Scientist: The target is a BPSL0067 family protein from Massilia: MRPVIYEGDLGELLAKYFGHFAGRNQECVAFPQAVTNLGHTSRWQPGVKVVDQTFITPGTVVANFKFENGKARFPNQHGYHVAIFLDFGNRKPGGGYTHFWVLDQWHGKTVARRNKNAWPTDQVKRLHILPCDNADDYYVVMVP

The starting antibody Fv, numbered sequentially along its heavy (H:) and light (L:) chains, is: VH: QVQLVQSGAELKKPGSSVKVSCKASGYTFISYSMNWVKQAPGQGLEWIGRIFPGDGDTHYNQDFKDKATLTVDKSTNTAYMELSSLRSEDTAVYYCARDRDRALSDWGQGTLVTVSS VL: DIQMTQSPSTLSASVGDRVTITCKASENIYSRLSWYQQKPGKAPKLLIYGASKLHTGVPSRFSGSGSGTDFTLTISSLQPDDFATYYCGQKVNPIMTFGQGTKVEVK

Folding the sequences together gives this model.
């Protein structure tokens, strides 16, 4: 199992697709599938948790996953998202980061640079934060 | 070919402000952060801050957060740095520089700002 | 903030010498280090990025090494064009900091 990483310049990638949809359709998976060897979602497995790392290679494909009975999968349904990692945001006192930046798209939203905020557990419940909207729920995507 | 062309030298009095421009060409302006660097006479390089033109996201060196303001005009591919409440220690050459791969890969020619009474 | 300390501050060298400049970070910066060359009255130029990767157009006599906190710029055989001031810089989000510089001058 190995991570999937966009091999080119990320600034040029953004320049090519900013304001446009990439890949077969407008869905979030279509963008990284079009520009990497990511492949079908059925082959994806979670690697390291993004926010637990101090370094992740820019261009790494990241996603949240559904965990059932000790197994993980990426379902094509509301609440699940995949993106191309750019960089971490601001460092927290005591370690970690407040957010990270990605390139992504989804239905109705063209490719752009966007952030994923980390949410405290109490705010996740109170504000009904979906896993796809919480940096704390993201993993490096691994493929065979 | 990447080019960063800065505005000309400025002579200013203490207490005034100055706005330095940096016109970018040869790359997609919105895709890379624009950084600003100070070099006082005979001194080293000091990072002021950066702006991401595509979304306007800024971050400043703590020493400059009350001194410098970074903006962009996406329609003209131009970055700006405004220095406020000028003092003699603000006398320096100021550079704009494009970040690529976490390094300042392309630099403007520099703008001398002189602050004297 | 991450402090960058260069050594030496000044060195005298002759054409043909092997020149080594070091840069130490106050905390782990992985390989997020770059080296710059600056001549009087001119803007800095990028030499090395990612600690060891040569920027386009930089002569192969320049090399960079290191990771973590300790980094080295080496000029294998100093040329007349290489008398300049050299800076290391780190960019671990959100902040960039530079070393104080190393002036390489004619012996």
């Amino acid at each position: 199992m190995r991570p999937v990483i966009y091999e080119g310049d990320l600034g040029e990638l953004l320049a090519k697709y900013f304001g446009h949809f990439a890949g077969r359709n407008q869905e979030c998976v279509a963008f990284p599938q079009a520009v990497t060897n990511l492949g079908h979602t059925s082959r994806w497995q979670p690697g390291v948790k993004v926010v637990d790392q101090t370094f992740i290679t820019p261009g790494t494909v990241v996603a949240n996953f559904k965990f059932e009975n000790g197994k993980a999968r990426f379902p094509n349904q509301h609440g699940y998202h995949v993106a191309i990692f750019l960089d971490f945001g601001n460092r927290k006192p005591g370690g970690g980061y407040t957010h990270f930046w990605v390139l992504d798209q989804w239905h109705g939203k063209t490719v752009a640079r966007r952030n994923k905020n980390a949410w405290p557990t109490d705010q996740v419940k109170r504000l009904h934060i979906l896993p796809c909207d919480n940096a704390d729920d993201y993993y490096v995507v691994m493929v065979p | 070919q990447v080019q960063l062309v800065q505005s000309g030298a400025e002579l200013k009095k203490p207490g005034s402000s100055v706005k330095v421009s940096c016109k970018a060409s040869g790359y997609t302006f919105i895709s890379y952060s624009m950084n600003w660097v100070k070099q006082a006479p005979g001194q080293g390089l000091e990072w002021i801050g950066r702006i991401f033109p595509g979304d306007g996201d800024t971050h400043y060196n703590q020493d400059f957060k009350d001194k410098a303001t970074l903006t962009v005009d996406k329609s003209t591919n131009t970055a700006y740095m405004e220095l406020s409440s000028l003092r003699s220690e603000d006398t320096a050459v100021y550079y704009c520089a494009r970040d690529r791969d976490r390094a300042l890969s392309d630099w403007g020619q520099g703008t001398l700002v002189t602050v004297s009474s | 903030d991450i402090q960058m300390t260069q050594s030496p501050s000044t060195l005298s060298a002759s054409v043909g010498d092997r020149v080594t400049i070091t840069c130490k970070a106050s905390e782990n910066i992985y390989s997020r280090l770059s080296w710059y060359q600056q001549k009087p009255g001119k803007a800095p130029k990028l030499l090395i990025y990612g600690a060891s990767k040569l920027h386009t157009g930089v002569p192969s006599r320049f090399s960079g090494s290191g990771s973590g906190t300790d980094f080295t710029l080496t000029i294998s055989s100093l040329q007349p064009d290489d008398f300049a001031t050299y800076y290391c810089g780190q960019k671990v989000n959100p902040i960039m900091t530079f070393g104080q510089g190393t002036k390489v001058e004619v012996k």

Colleague: All structures and binding effects here are computed estimates that await experimental confirmation.

Scientist: How does predicted affinity change with H:D55E and H:D57Y?

Colleague: It falls sharply. In CDR-H2, H:D55 forms a salt bridge with target R113, and H:D57 rests against target W101. Glutamate keeps the charge but reaches farther, and tyrosine adds bulk. The variant cannot be placed reliably, so either could be responsible. The starting design remains the parent.

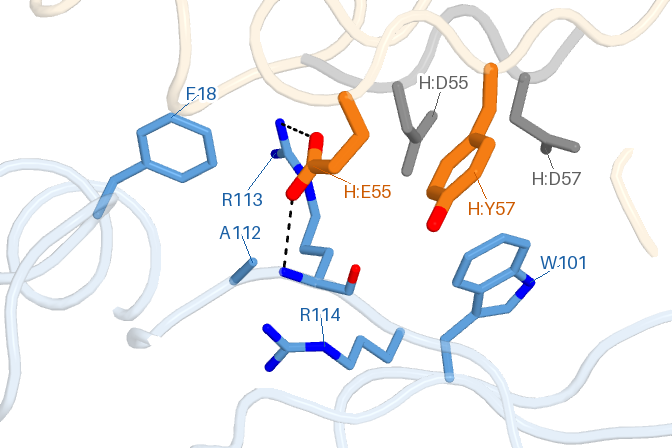
H:D55E and H:D57Y near target W101 and R113, with old side chains gray, new ones orange and target residues blue. These views use one predicted model apiece and draw its polar contacts as dashes; the discussion ignores those that don't recur across predictions.

Scientist: Would H:D57M with H:R100T tighten or loosen the grip?

Colleague: Loosen it greatly, the predictions say, leaving no clear binding mode. The parent's H:R100, in CDR-H3, pairs with both target D9 and E12. Neutral threonine cannot replace those salt bridges, though methionine beside target W101 may also contribute.

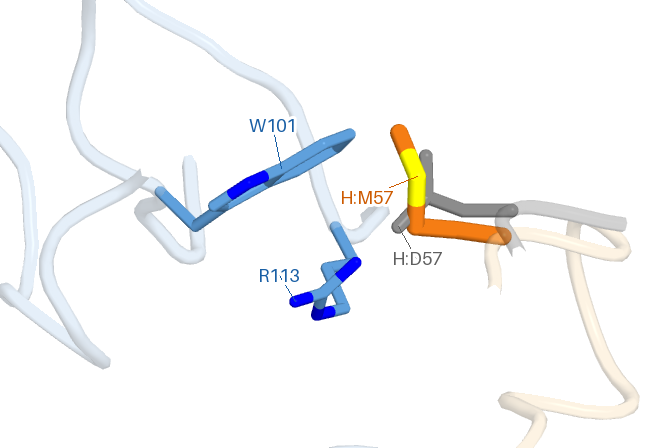
H:D57M with target W101 and R113.

Scientist: Do H:F52W and H:R100L strengthen the binder's hold?

Colleague: No, predicted binding gets much weaker, and the new contacts are uncertain. Leucine removes the positive charge facing target D9 and E12, while tryptophan enlarges the CDR-H2 ring that lies against target R113. Either change could spoil the fit.

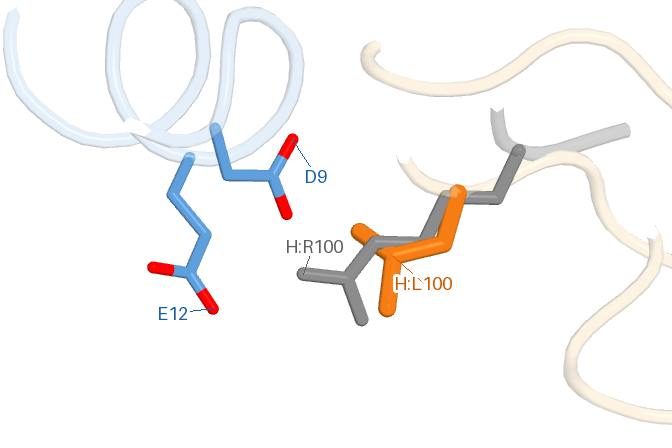
H:R100L with target D9 and E12.

Scientist: Is complex formation favoured or disfavoured by L:Y30L with L:P94E?

Colleague: Strongly disfavoured in the prediction, with no dependable geometry. L:Y30 in CDR-L1 touches target T54 and hydrogen-bonds to it, a bond leucine's side chain cannot make. L:P94 in CDR-L3 only grazes target N90, but its rigidity may help shape the loop.

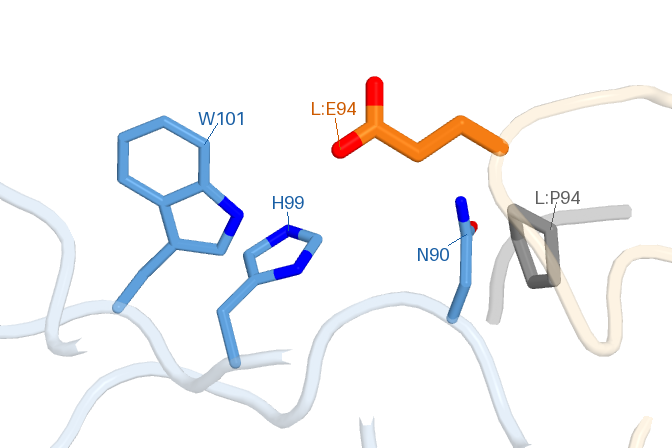
L:P94E with target N90, H99 and W101.

Scientist: Your verdict on H:D55S with L:Y30N: tighter, looser or the same?

Colleague: Far looser, as modelled. Serine gives up the charge that pairs with target R113, and asparagine, though polar, lacks tyrosine's reach toward target T54. That is inference from the parent, since the variant has no trustworthy placement.

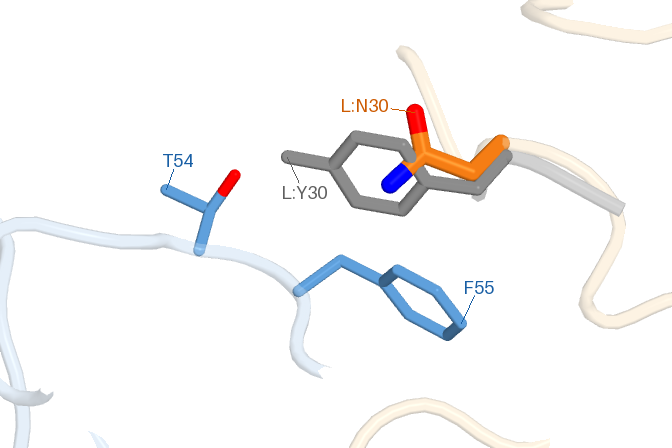
L:Y30N with target T54 and F55, the variant overlaid on the parent's pose.

Scientist: What happens to predicted affinity with H:I30F?

Colleague: It rises. Isoleucine at this CDR-H1 position contacts only target F18, whereas phenylalanine also reaches L14 and A15 on the target's helix. The ring plausibly suits this hydrophobic patch. Although L:N93 loses its hydrogen bond to the backbone of target F88, this variant becomes the parent.

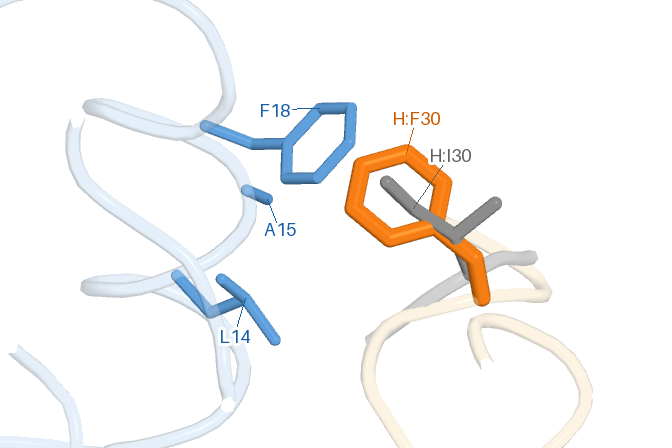
H:I30F with target L14, A15 and F18.

Scientist: Would H:F30Y then tighten or loosen the grip?

Colleague: Neither, likely: predicted binding is about level. Tyrosine keeps target F18 but loses L14 and A15, while L:Y30 gains packing against target T54. Perhaps an aromatic ring against F18 matters more than the helix contacts. The parent keeps phenylalanine.

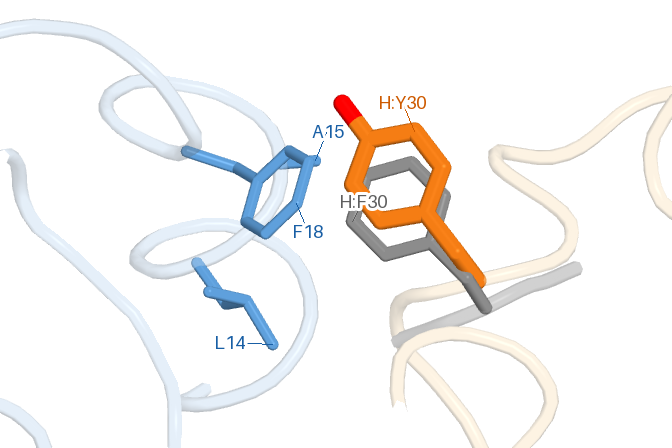
H:F30Y with target L14, A15 and F18.

Scientist: Do H:G56D and H:R102Y strengthen the hold?

Colleague: Yes, they strengthen predicted binding, and both carry forward. In CDR-H3, H:R102 lies against target P58 and forms a salt bridge with target D87. Tyrosine packs against both and hydrogen-bonds to the backbone of target L86, so a ring with a polar tip seems to suit this site. L:Y30 also gains packing with target T54, and L:N93 recovers its bond to target F88. Neither residue at H:56 in CDR-H2 makes lasting contact, but an indirect contribution remains possible.

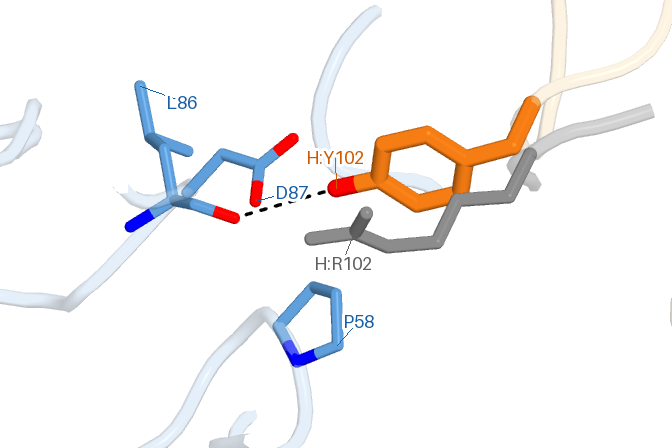
H:R102Y with target P58, L86 and D87.

Scientist: Do H:S31L and H:D55Y favour or disfavour the complex?

Colleague: They heavily disfavour it in the prediction, and no reliable arrangement emerges. H:S31 in CDR-H1 sits against the target's helix, hydrogen-bonding to its backbone at G11 and A15. Leucine may be too large there, and tyrosine forfeits the salt bridge to target R113.

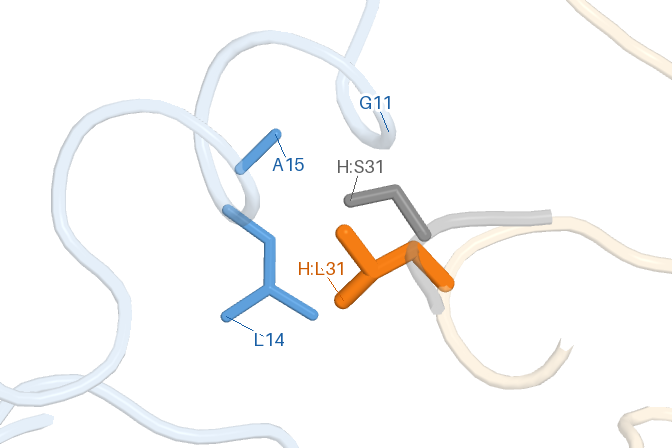
H:S31L with target G11, L14 and A15.

Scientist: Tighter, looser or the same with H:F52Y and L:N93F?

Colleague: Much looser, as computed. H:Y52 still lies against target R113. In CDR-L3, L:F93 trades asparagine's contact with target D87 and bond to the F88 backbone for packing against target F88 and Y97. H:D57 gains a salt bridge to target R113 and L:R32 reaches target P58, but H:Y102 loses target D87 and L:Y30 loses both links to target T54. The added bulk may shift neighbouring loops at a cost the new contacts cannot repay.

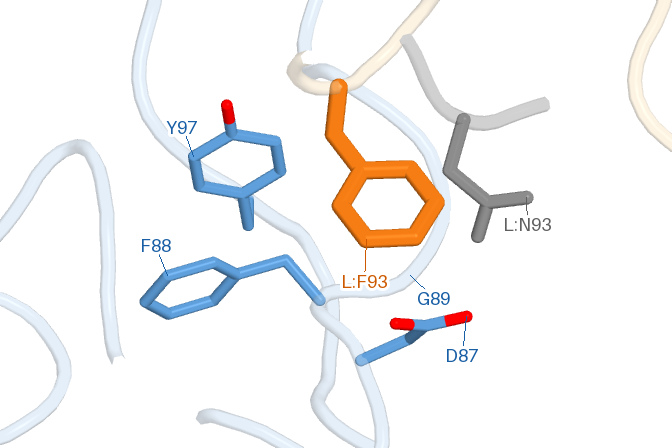
L:N93F with target D87, F88 and Y97.

Scientist: How does predicted affinity respond to H:Y32L with L:P94A?

Colleague: It drops steeply, leaving the bound geometry unclear. H:Y32 in CDR-H1 covers target D9 and G11 and hydrogen-bonds to D9 and the backbone of target E12. Leucine has neither its ring nor its hydroxyl. Alanine also replaces a proline that now rests against target N90, so the cost may be shared.

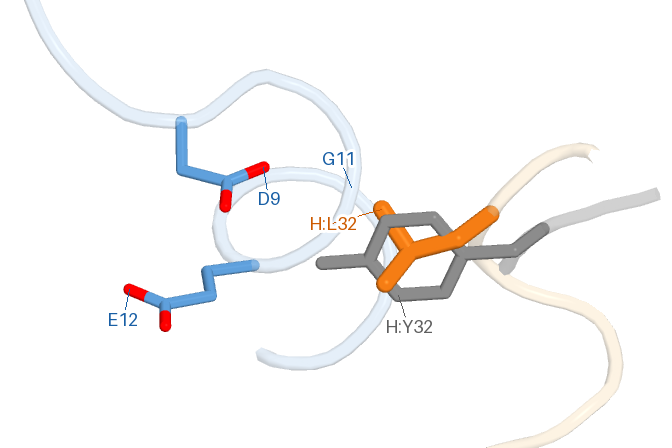
H:Y32L with target D9, G11 and E12.

Scientist: Would H:Y32P with L:R32L tighten or loosen the grip?

Colleague: Loosen it severely, by prediction, with no credible placement. Proline removes the same tyrosine and may distort the backbone. In CDR-L1, leucine cannot keep the salt bridge that L:R32 makes with target D87 in the parent.

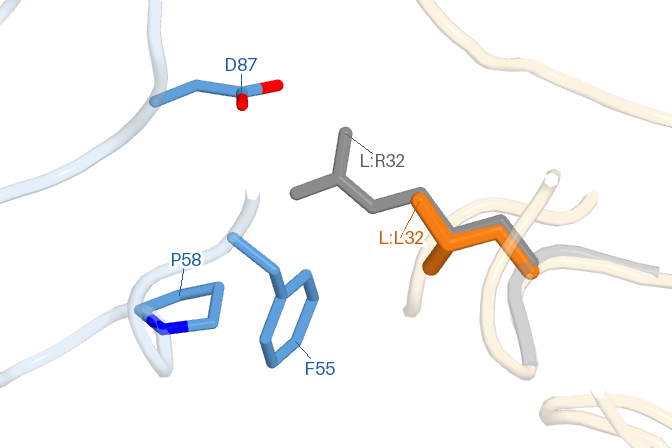
L:R32L with target F55, P58 and D87, the variant overlaid on the parent's pose.

Scientist: Does L:R32Q alone strengthen the hold?

Colleague: No, modelled binding gets far weaker, and here a single mutation is responsible. Glutamine is polar but neutral, so losing the salt bridge to target D87 is the likely reason, although the variant's own contacts are unresolved.

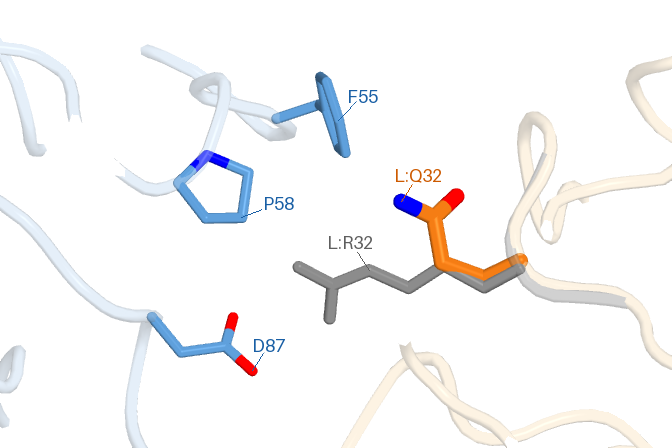
L:R32Q with target F55, P58 and D87, the variant overlaid on the parent's pose.

Scientist: Is complex formation favoured or disfavoured by H:T28A?

Colleague: Neither; it is predicted to be largely unaffected. This CDR-H1 threonine leans on target A15, which alanine only brushes, suggesting that the contact contributes little. The parent keeps threonine.

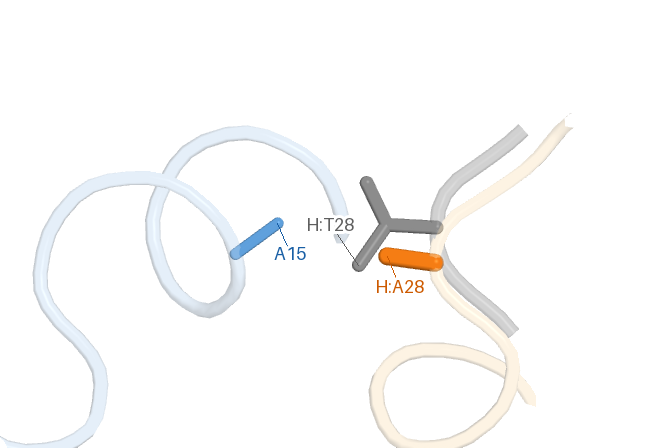
H:T28A with target A15.

Scientist: What is the verdict on H:S31A with L:N93A?

Colleague: Tighter, as predicted, and both join the parent. H:A31 gives up serine's backbone-directed hydrogen bonds and nestles against target G11 and A15. L:A93 keeps contact with target D87 but drops the bond to target F88. Burying polar groups costs them their interactions with water, so those bonds may have offered little net benefit. Neither mutation can be credited separately.

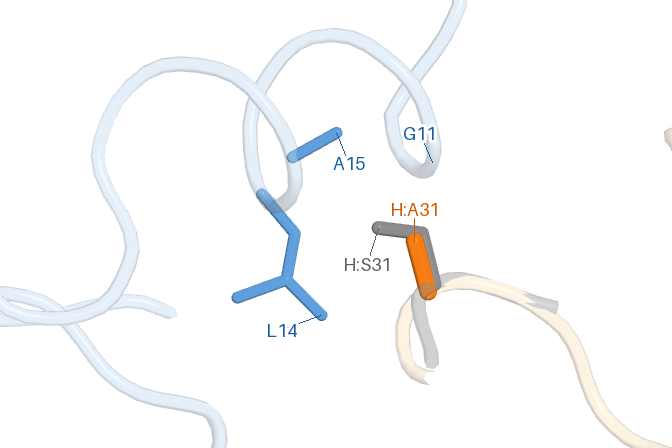
H:S31A with target G11, L14 and A15.

Scientist: Describe the change in predicted affinity from L:S31N with L:V92I.

Colleague: It rises, making this the new parent. In CDR-L1, serine has no lasting contact, while asparagine grazes target F55. In CDR-L3, valine skims target R91, and the larger isoleucine also brushes target F55 and Y97. Such faint contacts explain little, but neighbouring L:A93 gains packing against target F88 and a hydrogen bond from its own backbone to target Y97. The loop may be seated better.

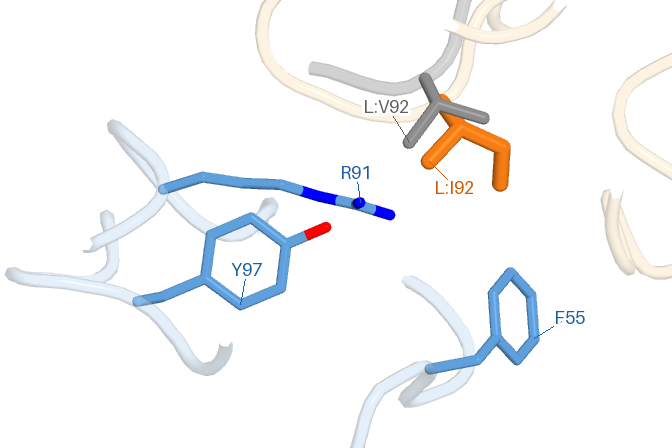
L:V92I with target F55, R91 and Y97.

Scientist: Would H:F30M with H:Y32Q tighten or loosen the grip?

Colleague: Loosen it greatly, in the prediction. Methionine keeps target F18 but loses A15, and glutamine scarcely reaches target D9 and G11, with none of tyrosine's hydrogen bonds. H:A31 also slips off target G11, and L:A93 exchanges its links to target F88 and Y97 for contact with D87. Removing both rings probably unsettles CDR-H1 on the helix.

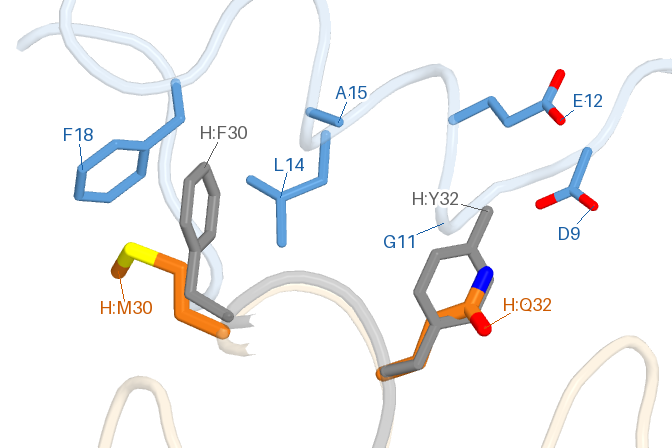
H:Y32Q and H:F30M with target D9, G11, E12, A15 and F18.

Scientist: Which design is best overall?

Colleague: The one carrying H:I30F, H:S31A, H:G56D, H:R102Y, L:S31N, L:V92I and L:N93A. It is predicted to bind far better than the start, with a confidently modelled interface. Its sequence is: VH: QVQLVQSGAELKKPGSSVKVSCKASGYTFFAYSMNWVKQAPGQGLEWIGRIFPGDDDTHYNQDFKDKATLTVDKSTNTAYMELSSLRSEDTAVYYCARDRDYALSDWGQGTLVTVSS VL: DIQMTQSPSTLSASVGDRVTITCKASENIYNRLSWYQQKPGKAPKLLIYGASKLHTGVPSRFSGSGSGTDFTLTISSLQPDDFATYYCGQKIAPIMTFGQGTKVEVK

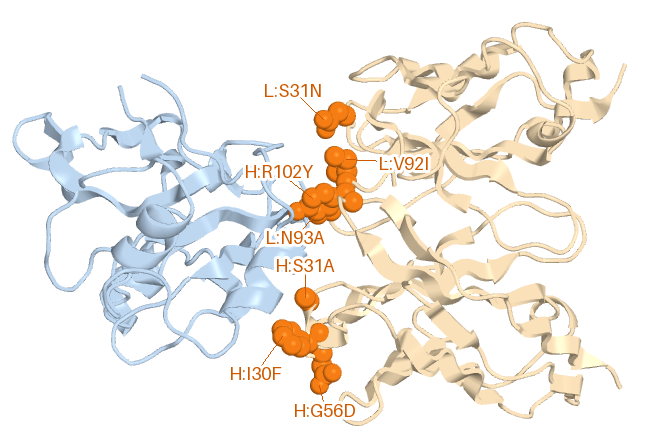
The whole final complex, with the target pale blue, the binder pale orange and side chains that differ from the start as orange spheres.

Scientist: What does this target want from a binder?

Colleague: Around the target's helix, the predictions favour an aromatic ring at H:30 against target F18, a small residue at H:31 and tyrosine at H:32 beside target D9. Elsewhere they favour H:Y102 against target P58 and L86, L:Y30 bonding to target T54, and a compact L:A93 beside L:I92, facing target F88 and Y97.

They also favour complementary charges: L:R32 for target D87, H:R100 for target D9 and E12, and H:D55 for target R113. Of these three, only L:R32 is isolated by a single mutation, and most of the other preferences likewise rest on paired changes.

They argue against neutralising those charges, replacing the tyrosines at H:32 and L:30, or putting bulky residues at H:31 and L:93. Alanine is tolerated at H:28, but every variant altering H:F52, H:D55 or H:D57 is predicted to bind far worse, so that face of CDR-H2 is safest left intact.